The target is 7,8-dihydroneopterin aldolase from Alloprevotella: MIEIALHQLQFYAFHGCLPQERVVGGDYTVDVHLILPDATTAIEEDDLNGTVNYAGVYEVVREEMEKPSNLLEHVCGRINRRLLTTFPLISAVTLTLTKVNPPIGAACLGASVTITTKREEV

The starting binder is a nanobody, numbered sequentially along its chain: EVQLVESGGGLVQAGESLRLSCAASGSTISKNNVGWYRQPPGKQREGVAAIYGDGGTAYAESVKGRFAISKANAKNTVYLQMNSLRPEDTAVYYCKVYRGIGHYWGQGTQVTVSS

Predicted structure:
């Protein structure tokens, strides 16, 4: 079993329900955690086909982050589904999407949603 | 790197129209989010309109129904059609492109609306 993580991918995006979030946008981070249950080829044979290219993972995340949604949960769902369909070696994706400095009327470093999606759920 | 050049500003009378252009070079912007911002005299820069990679749009309340943002992907250009202009629309208008964590601003174009 391999766990692959991308830490604190940074984006500027337009998610949310407030008009200002949709016109001006804001800063976001994404943490991605991937489970690859069969690691034999990557570990034992040094074969790139036995693992996942994290540059490709980033591109999937970037493309979905450029499509605004009202709910962060909806964004996470789109990303997780697309990662599972794009990379057959992945059995589960855990994604944390954080809205930095959220507009809640208080000092807050970020508000986040974490969603885990398993291959059998897709 | 992305380079942005705004054009189409000028002096007009209230009720008239202008179309601003933001031409991009150095990279294609068809899949990027693009925003128009403005800085009125003596005020902070404010968001006006946005067009997303998926083609969706959003507008500040003060310009809804009067302004329209669009893309011409073949020309690598974003437009802001400004109708029914008012003196309070007087500002320097800037386009901004978001690419990854990069934020790229144009130089701005002056719009002056006389009463």
């Amino acid at each position: 079993m391999i766990e692959i993580a991308l830490h604190q991918l940074q984006f500027y995006a337009f998610h949310g329900c407030l008009p200002q979030e949709r016109v001006v946008g804001g800063d976001y981070t994404v943490d991605v955690h991937l489970i690859l249950p069969d690691a034999t080829t990557a570990i034992e044979e040094d074969d790139l086909n036995g693992t996942v290219n994290y540059a490709g993972v980033y591109e999937v995340v970037r493309e979905e982050m450029e499509k605004p949604s009202n709910l962060l949960e909806h964004v996470c769902g789109r990303i997780n589904r697309r990662l599972l369909t794009t990379f057959p070696l992945i059995s589960a994706v855990t994604l944390t999407l954080t809205k930095v400095n959220p507009p809640i009327g208080a000092a807050c470093l970020g508000a986040s949603v974490t969603i885990t999606t398993k291959r059998e759920e897709v | 790197e992305v380079q942005l050049v705004e054009s189409g500003g000028g002096l007009v009378q209230a009720g008239e129209s202008l179309r601003l252009s933001c031409a991009a070079s150095g990279s294609t912007i068809s899949k990027n989010n693009v925003g128009w911002y403005r800085q009125p005299p003596g005020k902070q820069r404010e968001g006006v309109a946005a067009i997303y990679g998926d083609g969706g749009t959003a507008y500040a309340e003060s310009v809804k129904g009067r302004f329209a943002i669009s893309k011409a992907n073949a020309k690598n250009t974003v437009y802001l059609q400004m109708n029914s202009l008012r003196p309070e629309d007087t500002a320097v208008y800037y386009c901004k492109v978001y690419r990854g964590i990069g934020h790229y601003w144009g130089q701005g174009t002056q719009v002056t609306v006389s009463s």

The site combines a target strand carrying Gln10 and Tyr12, loop residues Phe14 and Pro68, and helical residues including Arg22, Val23 and Glu66. Every structure and effect on binding described here is a computed prediction, not a measurement. Each design modifies the best one so far, the incumbent.

## Design 1

A50K, Y52G and D54P alter CDR2, and Y98M alters CDR3. Ala50 rests on target Val23, Asp54 grazes Pro68, and Tyr98 contacts Tyr12 and Phe14. Tyr52 packs against target Phe14, Arg22 and Pro68 and hydrogen-bonds to the Arg22 backbone. Predicted affinity turns out far lower, with no reliable pose. Losing two aromatic rings may contribute, but no replacement is isolated.

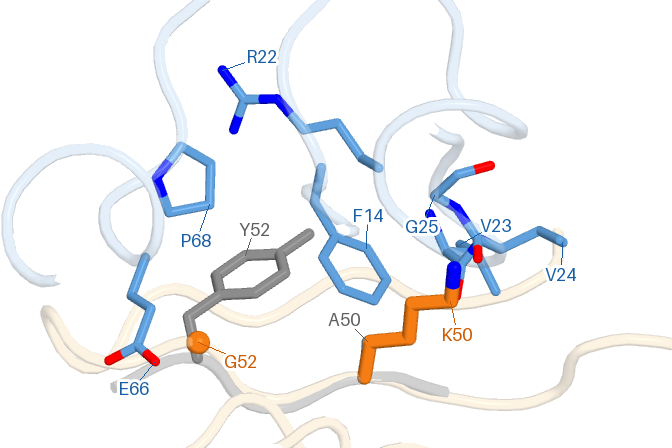
Y52G and A50K, laid onto the earlier pose near target Phe14, Arg22 and Val23, with old side chains gray, new ones orange and target residues blue. In every panel, a dashed line is a polar contact in that particular model; the discussion ignores those that don't recur across predictions.

## Design 2

N32S shortens a CDR1 residue that only brushes target Glu66. The variant keeps roughly the same predicted affinity, and the incumbent stays. Serine brushes Glu66 too, so little appears to change.

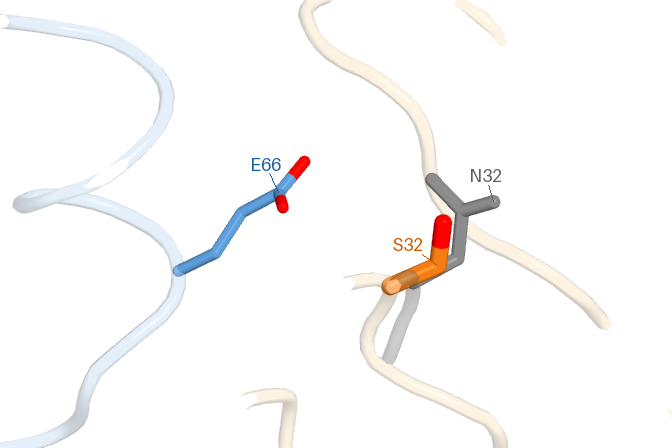
N32S beside target Glu66.

## Design 3

H103Q replaces a CDR3 histidine lying against target Tyr12. Modelled association is favored over the incumbent, and Gln103 is carried forward. It touches Tyr12 only lightly, while framework Tyr37 gains packing against target Val24. The flexible amide may let the binder settle better.

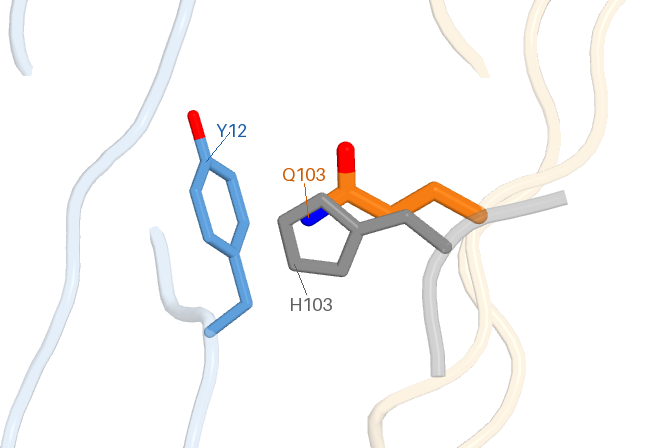
H103Q beside target Tyr12.

## Design 4

A58Y enlarges a CDR2 alanine that rests on target Arg22. Computed affinity turns out far lower, and no dependable pose emerges. The ring probably needs more room than this position offers.

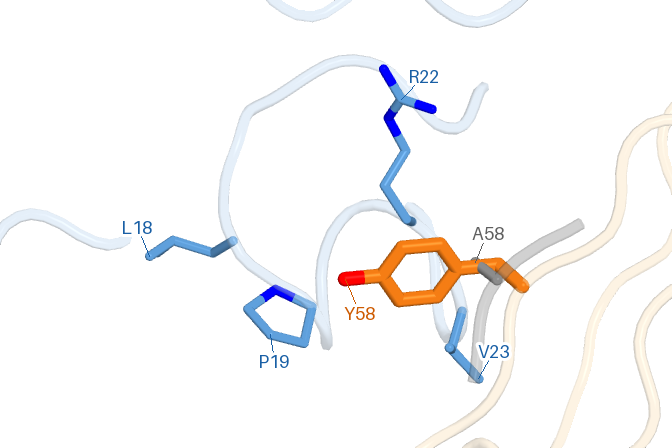
A58Y near target Arg22 and Val23.

## Design 5

Y52W enlarges the ring contacting target Phe14, Arg22 and Pro68, while I101L reshapes a CDR3 residue skimming Gln10. The variant loses much of its predicted affinity and cannot be placed with confidence. Tryptophan's bulk and missing hydroxyl are plausible causes, though Leu101 cannot be excluded.

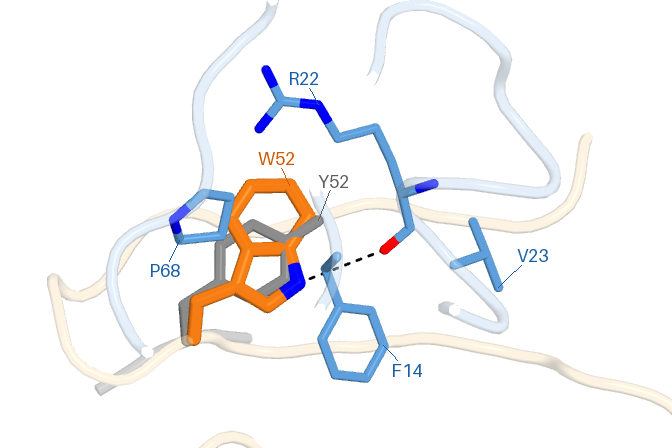
Y52W near target Phe14, Arg22 and Pro68.

## Design 6

N33T changes a CDR1 residue against target Phe14, and Y98F removes the hydroxyl from the ring contacting Tyr12 and Phe14. Predicted association is favored, making this the incumbent. Both new residues keep the same partners. Less polar side chains may suit this aromatic patch, although their contributions cannot be separated.

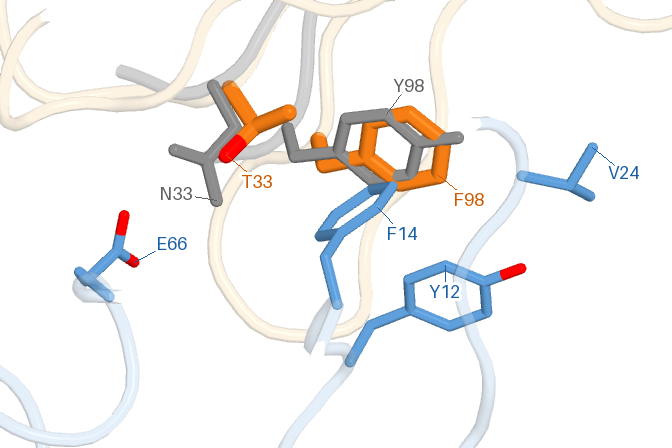
Y98F and N33T near target Tyr12 and Phe14.

## Design 7

K31R, T33W, Y52F and A58R come together. Lys31 grazes target Glu66, Thr33 meets Phe14, Ala58 meets Arg22, and Tyr52 contacts Phe14, Pro68 and the Arg22 backbone. Modelled affinity turns out far lower, without a credible pose. Crowding at 33, loss of the hydroxyl at 52 and repulsion between binder Arg58 and target Arg22 are all possible explanations.

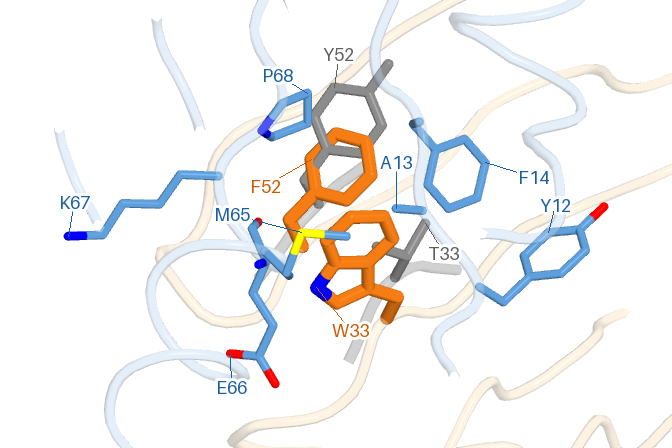
Y52F and T33W near target Phe14, Glu66 and Pro68.

## Design 8

N32S returns on the updated incumbent, where Asn32 still brushes target Glu66. This time the variant loses predicted affinity. Ser32 has no stable contact, while Tyr52 gains packing on target Arg22. These small changes hardly explain the loss, but the replacement's effect seems to depend on its background.

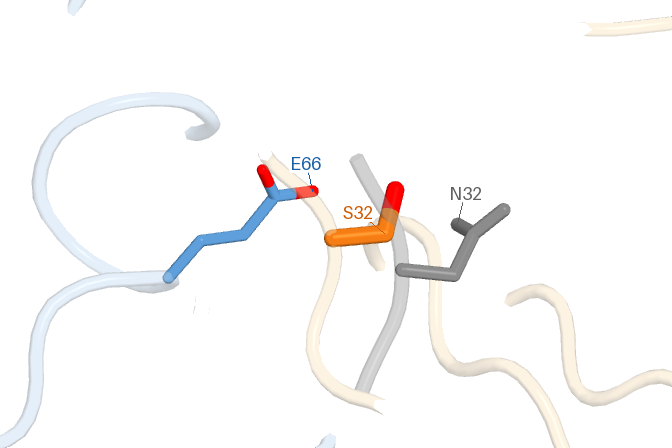
N32S near target Glu66.

## Design 9

Y52R puts a flexible, charged side chain in place of the tyrosine contacting target Phe14, Pro68 and the Arg22 backbone. Computed association is strongly disfavored, and the pose is uncertain. Arginine presumably cannot reproduce the tyrosine's fit, and it brings positive charge near Arg22.

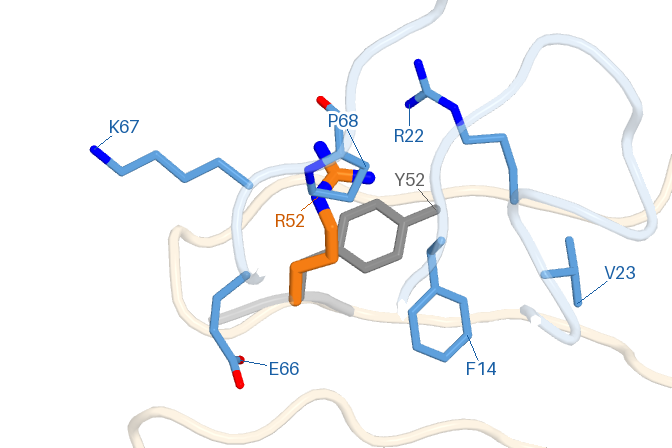
Y52R, laid onto the earlier pose near target Phe14, Arg22 and Pro68.

## Design 10

Q103L replaces the glutamine, which now packs against target Tyr12. Predicted affinity turns out far lower, with no trustworthy pose. Since histidine and glutamine both support a modelled complex, this position may need polarity, or may not accommodate leucine's branched shape.

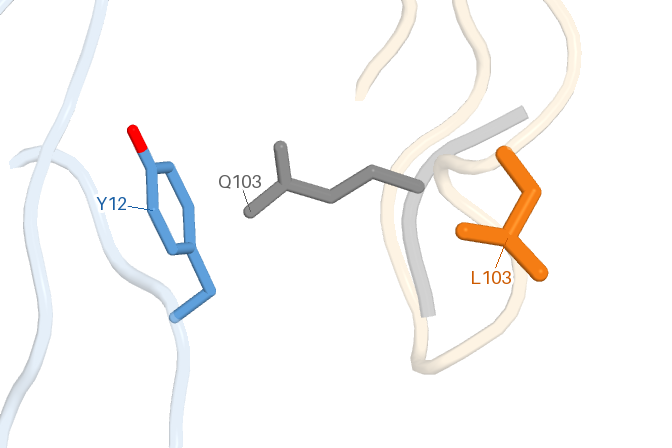
Q103L, laid onto the earlier pose beside target Tyr12.

## Design 11

Y52W is combined with Y59I, F98M and G100V. Tyr52 contacts target Phe14, Pro68 and the Arg22 backbone, and Phe98 contacts Tyr12 and Phe14, while Tyr59 skims Val23 and Gly100 skims Tyr12. The variant is predicted to lose affinity heavily and finds no reliable placement. Trp52, shared with design 5, is a suspect, though again it is not alone.

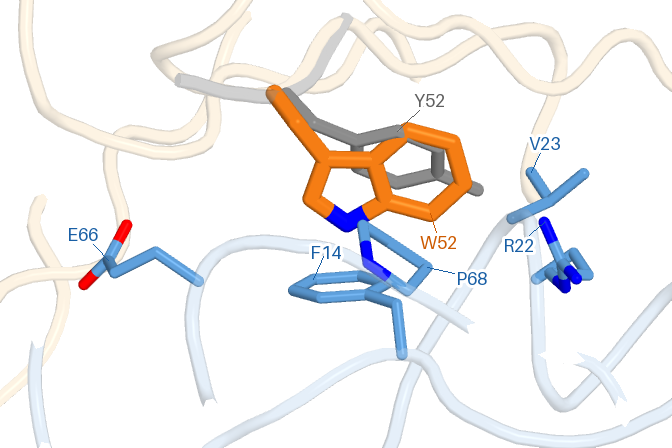
Y52W, laid onto the earlier pose near target Phe14, Arg22 and Pro68.

## Design 12

T28I changes a CDR1 residue without steady target contact, and I101S shrinks one lying on target Gln10 and Phe11. Modelled association is on par with the incumbent, which stays. Ile28 remains uninvolved, while Ser101 keeps both partners and adds a backbone hydrogen bond with Gln10. Asn32 and Thr33 gain hydrogen bonds to target Arg62 and Glu66 respectively, but Ala50 loses its packing on Val23, perhaps offsetting them.

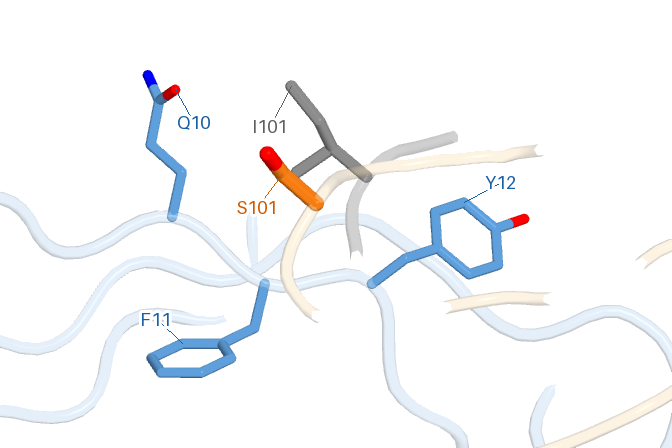
I101S beside target Gln10, Phe11 and Tyr12.

## Design 13

K31H and Y59V alter residues grazing target Glu66 and Val23 respectively. With them, F98M removes the ring against Tyr12 and Phe14, and I101Y enlarges the residue on Gln10 and Phe11. Predicted affinity turns out lower. All four keep their partners. Gly100 gains a backbone hydrogen bond with target Tyr12 and Tyr52 packs on Arg22, while Ala50 loses Val23. The contacts give no clear cause, though methionine may match the aromatic patch less well.

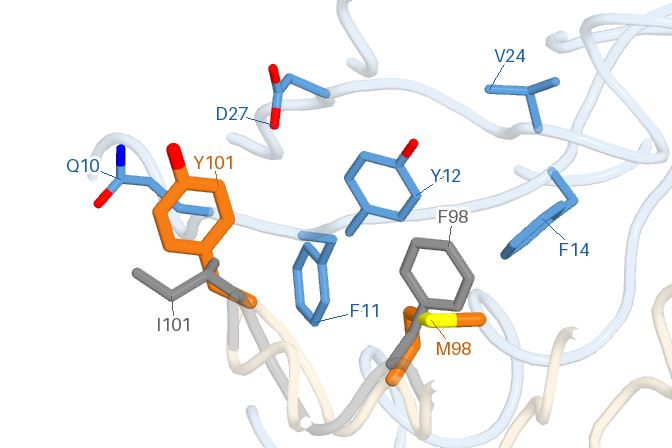
F98M and I101Y near target Gln10, Phe11, Tyr12 and Phe14.

## Design 14

N32S and I101S are paired, replacing residues that brush target Glu66 and pack on Gln10 and Phe11, respectively. The variant approximately keeps its computed affinity and is not adopted. Ser32 still brushes Glu66, and Ser101 retains only Gln10. Thr33 gains hydrogen bonds to target Glu66 and Tyr52 packs on Arg22, but Ala50 again loses Val23, so gains and losses may cancel.

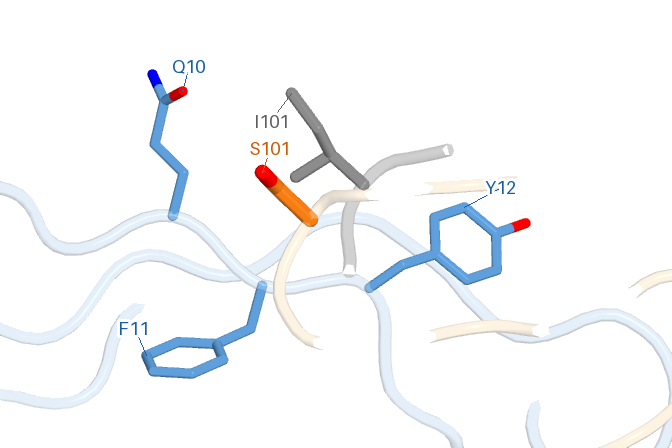
I101S near target Gln10 and Phe11.

## Design 15

T28I, N32S, A50L and I101S are combined. Thr28 has no steady partner, Asn32 brushes target Glu66, Ala50 rests on Val23, and Ile101 lies on Gln10 and Phe11. Predicted association is favored, and all four replacements enter the incumbent.

Leu50 reaches both target Phe14 and Val23. Ile28 stays uninvolved, Ser32 grazes Arg62 and Glu66, and Ser101 keeps Gln10. The pose shifts: Ala58 leaves target Arg22, while Lys31 gains a salt bridge with Glu63 and a backbone hydrogen bond to Arg62. Because the other replacements were neutral in pairs, leucine filling a hydrophobic gap is an attractive explanation, but it is never tested alone.

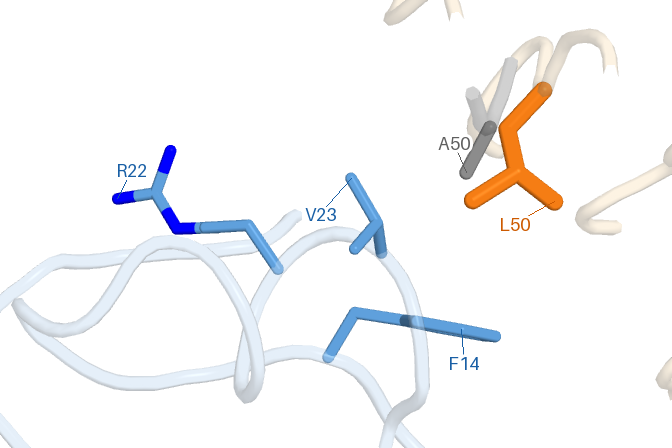
A50L near target Phe14, Arg22 and Val23.

## Design 16

D54V, A58I, F98H and G100M are introduced together. Asp54 lies against target Lys67, Ala58 skims Val23, Phe98 contacts Tyr12 and Phe14, and Gly100 hydrogen-bonds through its backbone to Tyr12 and Glu66. Modelled affinity turns out far lower, with no convincing pose. A side chain at 100 could obstruct that close backbone approach, though any of the four may contribute.

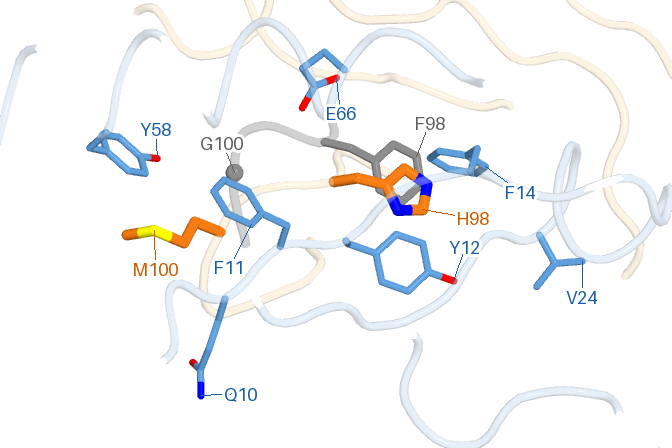
G100M and F98H near target Tyr12, Phe14 and Glu66.

## Design 17

Y52N shortens the residue contacting target Phe14, Pro68 and the Arg22 backbone. The variant loses much of its predicted affinity. Asn52 retains only Pro68, apparently too short to cover Phe14 or supply the hydrogen bond.

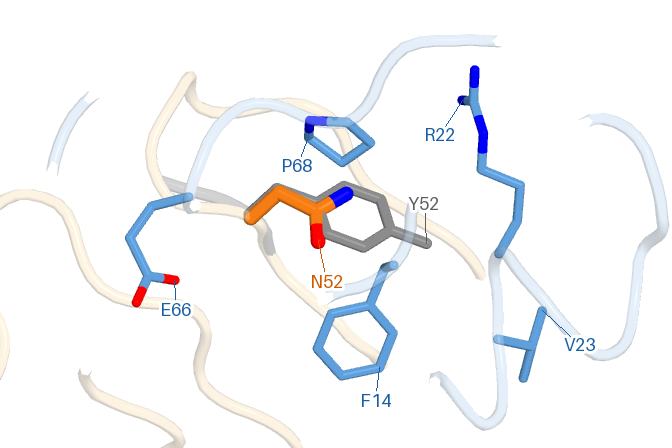
Y52N near target Phe14, Arg22 and Pro68.

## Design 18

T33N, L50A and F98Y restore starting residues, alongside S101A. Thr33, Leu50 and Phe98 all contact target Phe14, with further contacts to Glu66, Val23 and Tyr12 respectively, and Ser101 meets Gln10. Computed association is disfavored relative to the incumbent.

Asn33 lacks the Glu66 hydrogen bonds and Ala50 no longer reaches Phe14, while Tyr98 and Ala101 keep their partners. Lys31 loses target Arg62 and Glu63. Renewed contacts from Tyr52 and Ala58 to target Arg22, and from Tyr37 to Val24, suggest a drift toward the earlier pose that does not repay these losses.

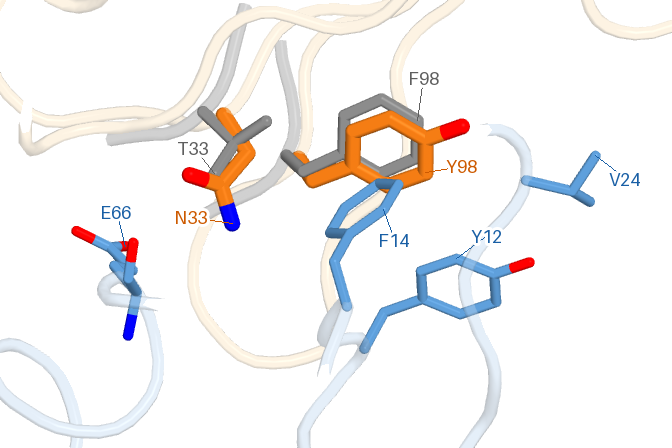
F98Y and T33N near target Tyr12, Phe14 and Glu66.

## The resulting interface

Design 15 is the best overall, carrying T28I, N32S, N33T, A50L, Y98F, I101S and H103Q. Its interface is confidently modelled, and its predicted binding is far better than that of the starting nanobody.

Its sequence is: EVQLVESGGGLVQAGESLRLSCAASGSIISKSTVGWYRQPPGKQREGVALIYGDGGTAYAESVKGRFAISKANAKNTVYLQMNSLRPEDTAVYYCKVFRGSGQYWGQGTQVTVSS

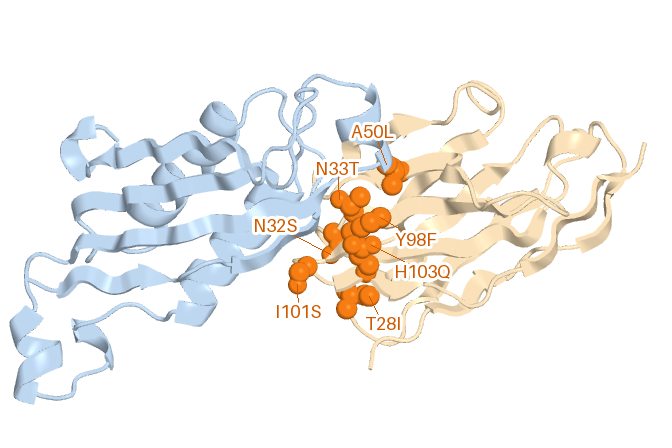
The whole final complex, with the target pale blue, the binder pale orange and side chains that differ from the start as orange spheres.

The predictions favor a binder that surrounds target Phe14 with threonine at 33, leucine at 50, tyrosine at 52 and phenylalanine at 98. Tyr52 has the firmest support: it combines ring packing with a hydrogen bond to the target's Arg22 backbone, and every design replacing it fares far worse. Target Tyr12 is best met by Phe98 and polar Gln103.

Around this core, the favored model has Lys31 paired with target Glu63, Thr33 hydrogen-bonded to Glu66, and Gly53 and Gly100 bonding through their backbones to Glu66 and, for Gly100, Tyr12. Position 101 accepts either isoleucine or serine. The predictions argue against replacing Tyr52, placing leucine at 103 or adding a bulky ring at 58, and, on the weaker evidence of combined replacements, against enlarging Gly100 or giving up the six-membered ring at 98.